Substitutions in a minibinder against a putative endonuclease

The target was a putative endonuclease from Thorsellia anophelis.

Target sequence: MIIINDSTSNPITNTDWCLYMIEDRYESIYTGITNNLTKRFLAHQKGKGAKALRGKSPLRIVYVLTELTHKKAAQLEYKIKQLPRAQKLKIILGEFNPLELI

Starting binder sequence: QYIFTMVAIVPKEEAEEIARVIKERMEELVREFYRERGEPVAPFTVEYSVKPGDEPDKARIVFIFRDKGERRFFFEAGKDPYDVNLFEISLPQ

A model of the two together, with the target as the first chain:
Amino acid sequence: MIIINDSTSNPITNTDWCLYMIEDRYESIYTGITNNLTKRFLAHQKGKGAKALRGKSPLRIVYVLTELTHKKAAQLEYKIKQLPRAQKLKIILGEFNPLELI
Amino acid sequence: QYIFTMVAIVPKEEAEEIARVIKERMEELVREFYRERGEPVAPFTVEYSVKPGDEPDKARIVFIFRDKGERRFFFEAGKDPYDVNLFEISLPQ
Repeated sequence: MIIINDSTSNPITNTDWCLYMIEDRYESIYTGITNNLTKRFLAHQKGKGAKALRGKSPLRIVYVLTELTHKKAAQLEYKIKQLPRAQKLKIILGEFNPLELI
Repeated sequence: QYIFTMVAIVPKEEAEEIARVIKERMEELVREFYRERGEPVAPFTVEYSVKPGDEPDKARIVFIFRDKGERRFFFEAGKDPYDVNLFEISLPQ
């Protein structure tokens, strides 16, 4: 007889979304969202993620904002992708709160 | 120089304690990485600032990790705000 106690499990939930930014080899900034950052970044590194990042290794995560709902993450992603690089750098440096965009 | 920024949204009344603990944990993780490999610790800093959140009972903690070493790190927080993990990014050089 097997007794399973899963009270210590850390399931992935839809309320645990993050927004992240990746710098590629050309110093361009990619913006994305995920509820599993490590898995998504590994996919990007393997060329199985976003087409915009394929062939642009090395990739470096430079920014993460956690504790987002999927809705807020998606709203942020849409707004941030439209920003010029200089504004994205202000976000990365902690000089601008991206939540003010939504 | 490499910069990694992590923003955590936490209860306002716990923010300074959470920030201190996470900063110390991030620093410990970097030093443990080098110790396990028998390498001297490359220079780095972890700074934080606590700022108002978008809700009156929340705060934003902005952590800025600056690394002058040749390795590249990032961090991921778990569901427990004190559960922080270090990841190394392999860079072709």

All structures were modeled, and the effects on binding are estimates that no experiment has tested.

The first mutant, Tyr2 to Phe in the binder's first strand, was predicted to bind better. Both rings lay against target Arg60, but only tyrosine hydrogen-bonded to the backbone of target Ile61. The binder shifted and lost hydrogen bonds to target Thr66 and Thr38 as well, so the contacts did not explain the gain. Phe2 was carried forward.

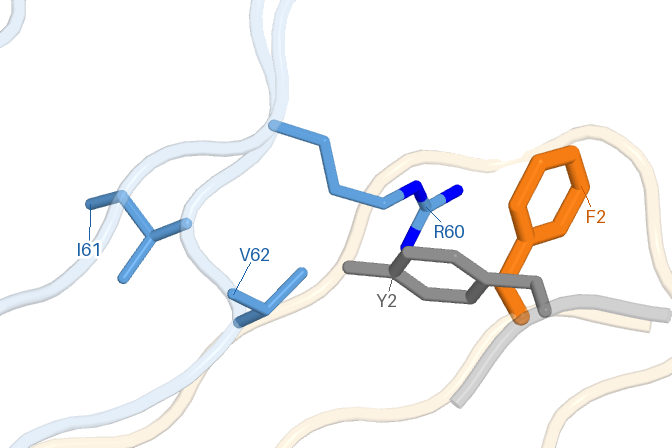
Tyr2 to Phe beside target Arg60, Ile61 and Val62, with the old side chain gray, the new one orange and target residues blue. Dashes in these pictures mark polar contacts in a single prediction; the text follows the consensus of the predictions, so the two can differ.

Ile18 to Val, in the binder's first helix, ranked far worse than the best design so far. Neither residue made lasting contact with the target, yet the binder moved. Removing one carbon may have loosened its internal packing.

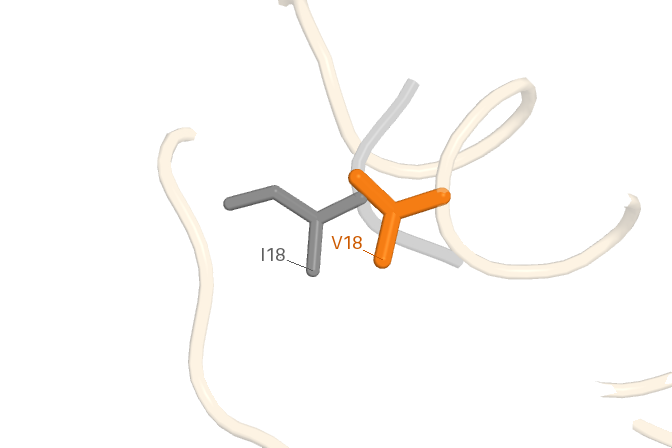
Ile18 to Val, with no target residue near enough to be drawn.

Changing Phe4 to Gln in the first strand brought a large predicted loss. The ring had rested on target Ile61, Val62 and Val64, and without it the binder could not be placed reliably. A long, flexible, polar side chain probably suited this hydrophobic strand poorly.

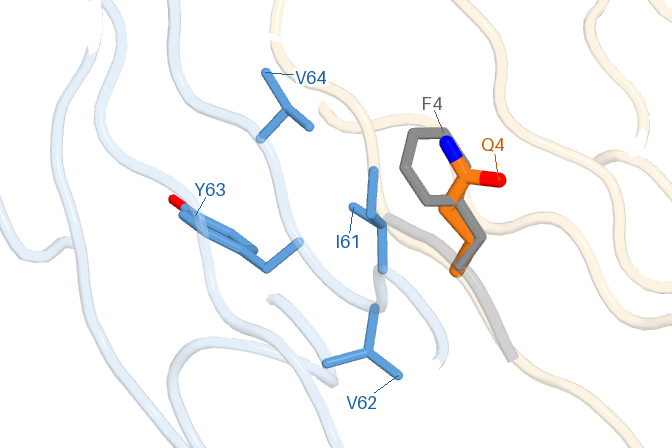
Phe4 to Gln, superimposed on the earlier pose, beside target Ile61, Val62, Tyr63 and Val64.

A double mutant, Asp67 to Phe in the third strand and Ala77 to Pro in the fourth, was superior by the score. Binder position 67 stayed clear of the target, while Pro77 met target Thr66 where alanine had made no regular contact. This added packing may have helped, although neither substitution was tested alone. Both entered the best design so far.

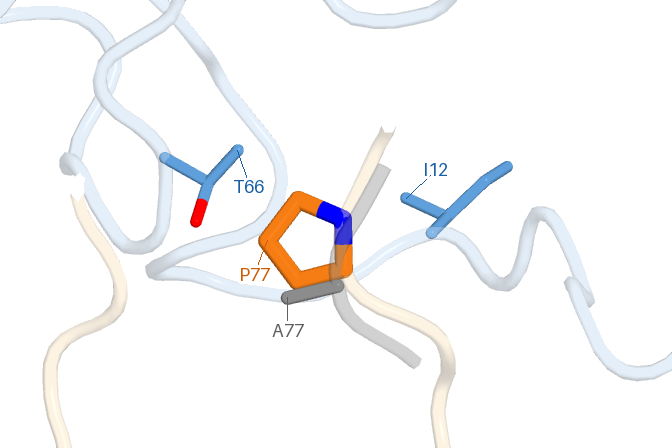
Ala77 to Pro near target Ile12 and Thr66.

Arg72 to Met in a loop, together with Glu88 to Val in the fifth strand, was predicted to bind worse. Methionine kept arginine's packing against target Arg60 but could not replace its hydrogen bond to the backbone of target Leu59. Val88 only grazed target Ile2, which glutamate had not engaged, and binder Asp54 lost its salt bridge to target Lys72. The lost polar contacts were a plausible cause, but either substitution could have been responsible.

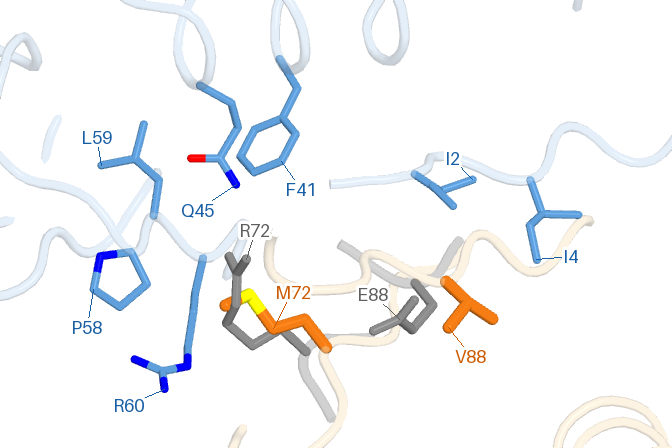
Arg72 to Met and Glu88 to Val, with target Ile2, Ile4, Phe41, Gln45, Pro58, Leu59 and Arg60.

Combining Thr5 to Asp in the first strand with Ile89 to Val in a loop was predicted to be severely damaging. Thr5 had paired backbone to backbone with target Val62 and Val64, lain against Tyr63 and hydrogen-bonded to the backbone of Ile92. Binder Ile89 had touched target Phe41. The mutant had no dependable binding arrangement. Aspartate is charged and favors strands less than threonine, so it may have upset the pairing, though the shorter Val89 could also have contributed.

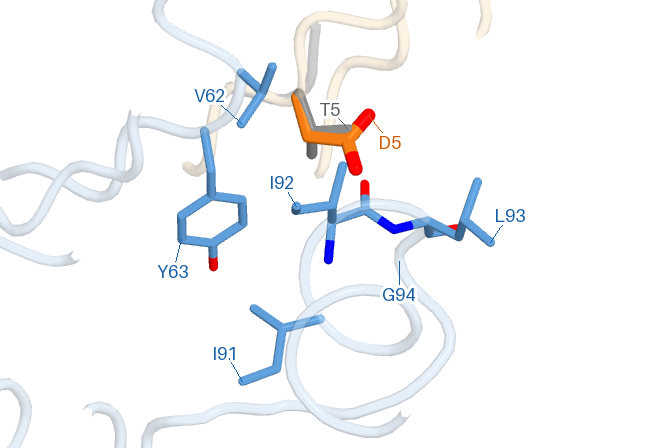
Thr5 to Asp, overlaid on the earlier pose, with target Val62, Tyr63, Ile91, Ile92, Leu93 and Gly94.

The loop substitution Arg72 to Asp ranked much worse. Aspartate still touched target Arg60 and formed a salt bridge with it, and binder Glu76 gained a hydrogen bond to target Thr38. However, the binder shifted and, as with methionine, the bond to the target's Leu59 backbone disappeared. Arginine's reach and hydrogen-bond donors may have mattered more than complementary charge.

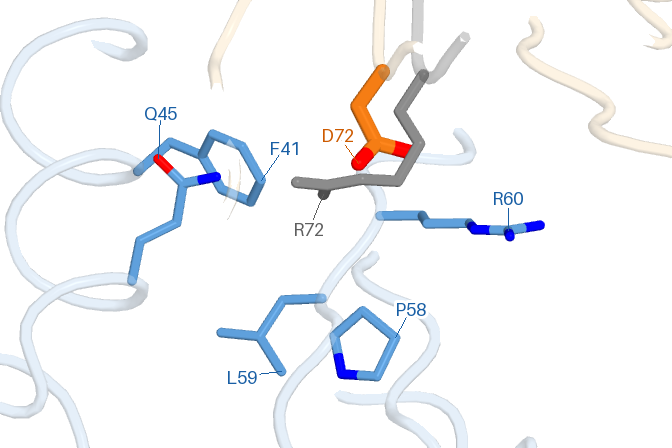
Arg72 to Asp among target Phe41, Gln45, Pro58, Leu59 and Arg60.

Lys51 to Arg, in the second strand, was predicted to be tolerated. Lysine had only brushed target Gly94, whereas arginine hydrogen-bonded to its backbone. The extra bond brought no clear advantage, perhaps because water competed for it, and Lys51 was retained.

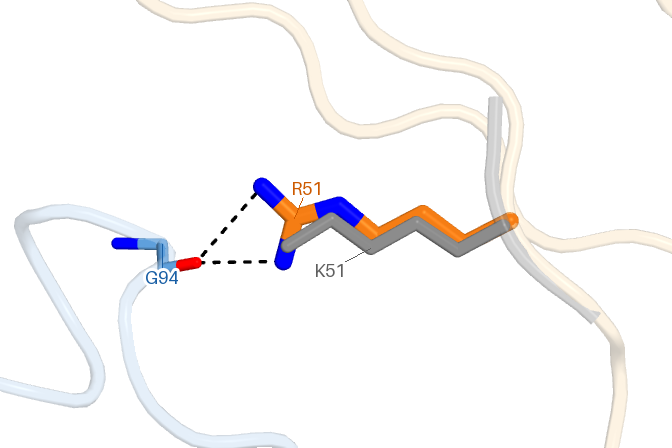
Lys51 to Arg beside target Gly94.

Replacing the binder's Arg60 with Phe in the third strand gave a large predicted loss. Arginine had lain against target Asn97, but phenylalanine met target Leu37, Val64 and Thr66, with the binder in a different pose. The new hydrophobic contacts apparently did not compensate for abandoning the earlier arrangement.

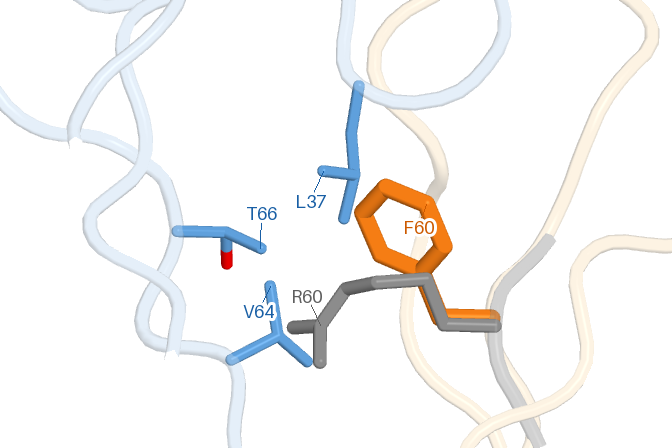
Binder Arg60 to Phe near target Leu37, Val64 and Thr66, with the old binder superimposed on the new pose.

Phe74 to Val, in the fourth strand, was markedly inferior by the score. The ring had bridged Leu37 in a target helix and Ile61 in a target strand, and the mutant's placement was uncertain. Valine, although hydrophobic, was probably too small to span that gap.

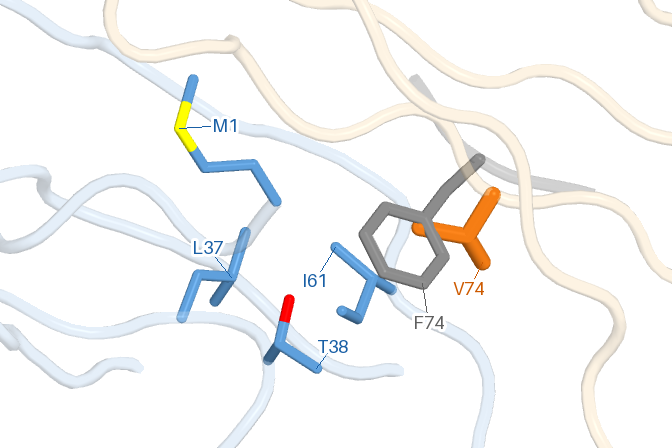
Phe74 to Val with target Met1, Leu37, Thr38 and Ile61.

The mutant Lys79 to Tyr was predicted to bind much worse. This loop lysine had no persistent contact with the target, yet tyrosine left the complex without a reliable model. The contacts offered no explanation.

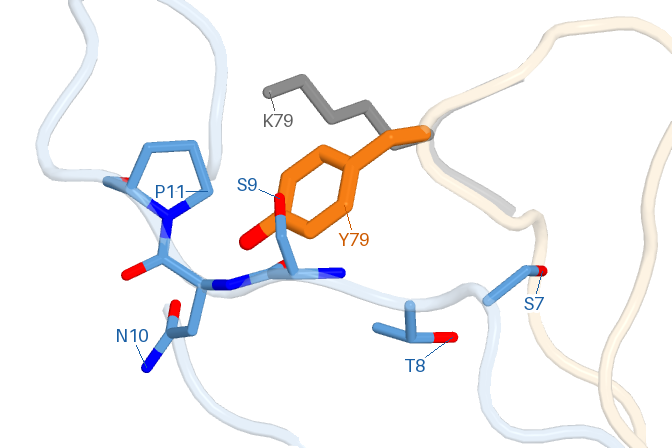
Lys79 to Tyr, placed on the earlier pose, near target Ser7, Thr8, Ser9, Asn10 and Pro11.

Phe4 to Arg, paired with Arg71 to Lys in a loop, ranked far worse. Phe4 had covered target Ile61, Val62 and Val64, while Arg71 had only skimmed target Arg60. No convincing pose emerged. The earlier glutamine result suggested that a long polar side chain at position 4 was the main difficulty, although this mutant did not isolate it.

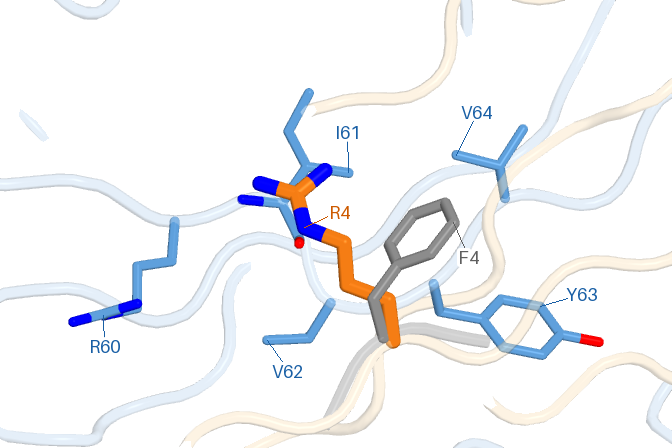
Phe4 to Arg, overlaid on the earlier pose, beside target Arg60, Ile61, Val62, Tyr63 and Val64.

Arg37 to Met, in the first helix, was predicted to be damaging. Neither side chain engaged the target consistently, but binder Arg72 lost its hydrogen bond to the backbone of target Leu59. The effect was presumably indirect.

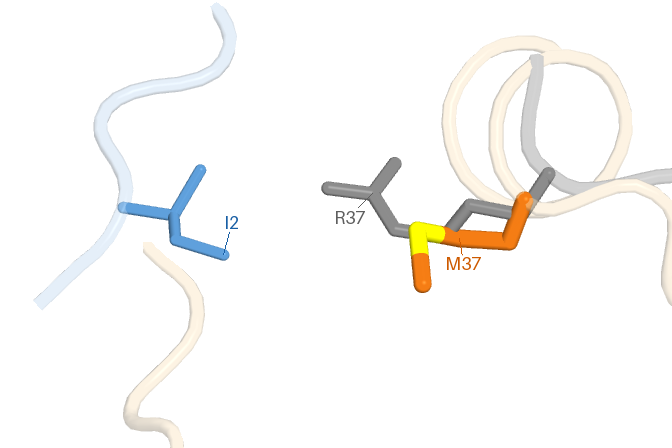
Arg37 to Met near target Ile2.

Ala8 to Arg, in the first strand, was predicted to be advantageous. Alanine had made no regular target contact, whereas arginine lay along target Glu67 and formed a salt bridge with it. Binder Ile9 exchanged its packing on that glutamate for a hydrogen bond from its own backbone. Binder Phe74 also reached target Phe41, and Glu76 bonded to the backbone of target Thr38. These additions, with the charge pair likely securing the strand's end, seemed to outweigh the loss of the bond from binder Arg72 to target Leu59. Arg8 joined the best design so far.

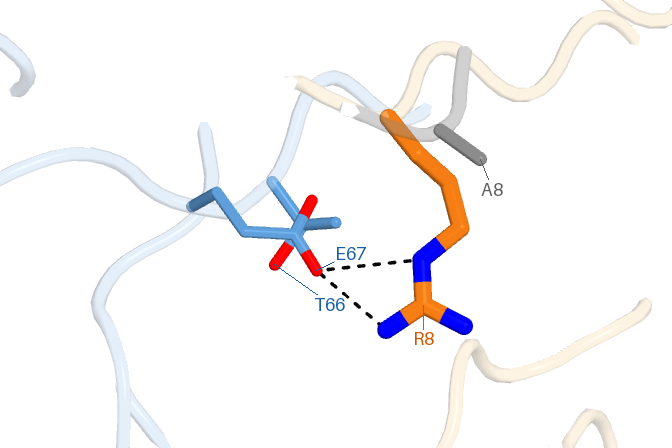
Ala8 to Arg beside target Thr66 and Glu67.

Ile9 to Val in the first strand, with Leu86 to Trp in the fifth, was inferior by the score. Valine kept the backbone bond to target Glu67 but no longer reached Leu65, and neither residue at binder position 86 held a target contact. Binder Arg71 settled against target Arg60, while Arg72 moved away from that like charge and from Pro58, and Ile89 left target Gln45. Reduced packing may explain the loss, which could not be assigned to either substitution.

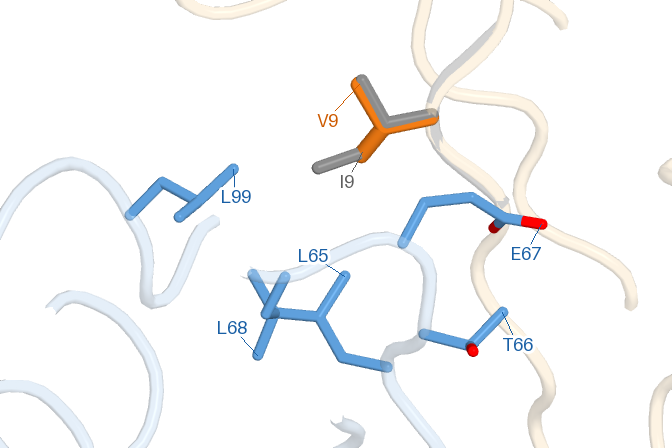
Ile9 to Val with target Leu65, Thr66, Glu67, Leu68 and Leu99.

Phe4 to Thr was predicted to be tolerated. Of the ring's three target partners, Ile61, Val62 and Val64, threonine packed only against Val62, but it hydrogen-bonded to the backbones of Ile61 and Val62. Binder Ile3 also gained contact with target Leu93. An aromatic ring was therefore not essential in the model. Unlike glutamine and arginine, threonine is short and branched and favors strands, which may explain its fit. With no clear gain, Phe4 stayed.

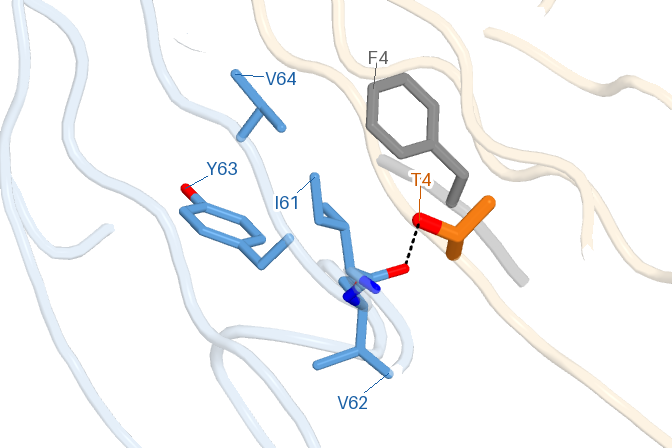
Phe4 to Thr beside target Ile61, Val62, Tyr63 and Val64.

Arg37 to Lys in the first helix and Glu55 to Ser in a loop together left the ranking essentially unchanged. Binder position 37 remained out of contact and, unlike the methionine mutant, kept its positive charge. Serine gave up glutamate's marginal contact with target Lys72, and binder Asp54 stopped touching target Leu99. These contacts seemed to matter little, and neither substitution was adopted.

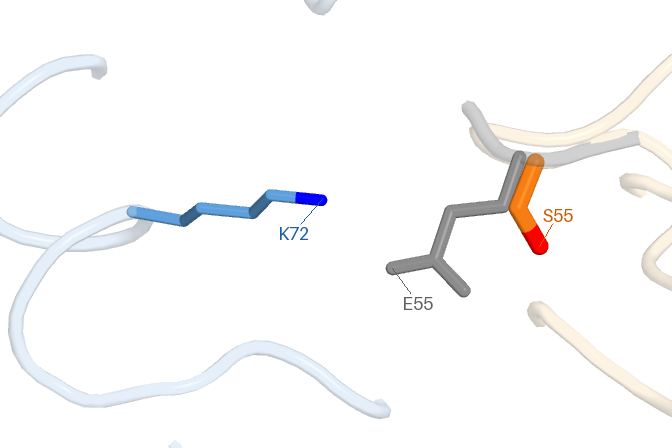
Glu55 to Ser near target Lys72.

Asn85 to Pro, in the fifth strand, was predicted to bind worse. Neither residue had a lasting target contact, but the binder shifted. Proline lacks a backbone amide hydrogen and may have distorted the strand.

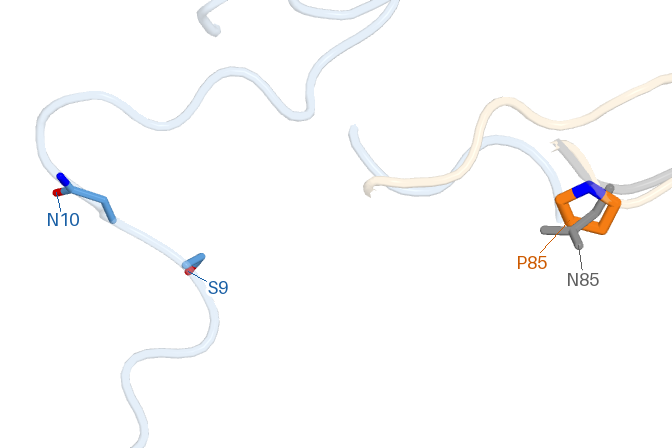
Asn85 to Pro near target Ser9 and Asn10.

The best design overall carried Tyr2 to Phe, Ala8 to Arg, Asp67 to Phe and Ala77 to Pro. It ranked far better than the starting binder, and its interface was predicted with confidence.

Final binder sequence: QFIFTMVRIVPKEEAEEIARVIKERMEELVREFYRERGEPVAPFTVEYSVKPGDEPDKARIVFIFRFKGERRFFFEPGKDPYDVNLFEISLPQ

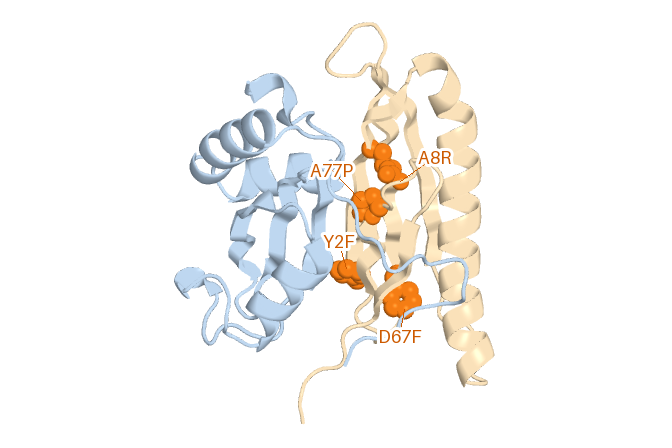
The final complex, with the target pale blue, the binder pale orange and side chains that differ from the start as orange spheres.

For this target, the predictions favored a binder strand paired with the backbone of target Val62, Val64 and Thr66, here through Thr5 and Val7. Along that strand, they favored phenylalanine at position 2 against target Arg60, phenylalanine or threonine at 4, and arginine at 8 facing target Glu67, while Ile9 covered target Leu65. Elsewhere they favored a large hydrophobic side chain at binder position 74 between target Leu37 and Ile61, and arginines at binder positions 60 and 72, near target Asn97 and Arg60 respectively. Pro77 against target Thr66 was supported only in combination with Phe67.

The predictions argued against long polar side chains at binder position 4, a small one at 74 and, less certainly, aspartate at 5 or a shorter residue at 9. They also disfavored Val18, Met37, Tyr79 and Pro85, so positions outside the interface were not necessarily free to vary. An added salt bridge or hydrogen bond did not by itself ensure a predicted gain.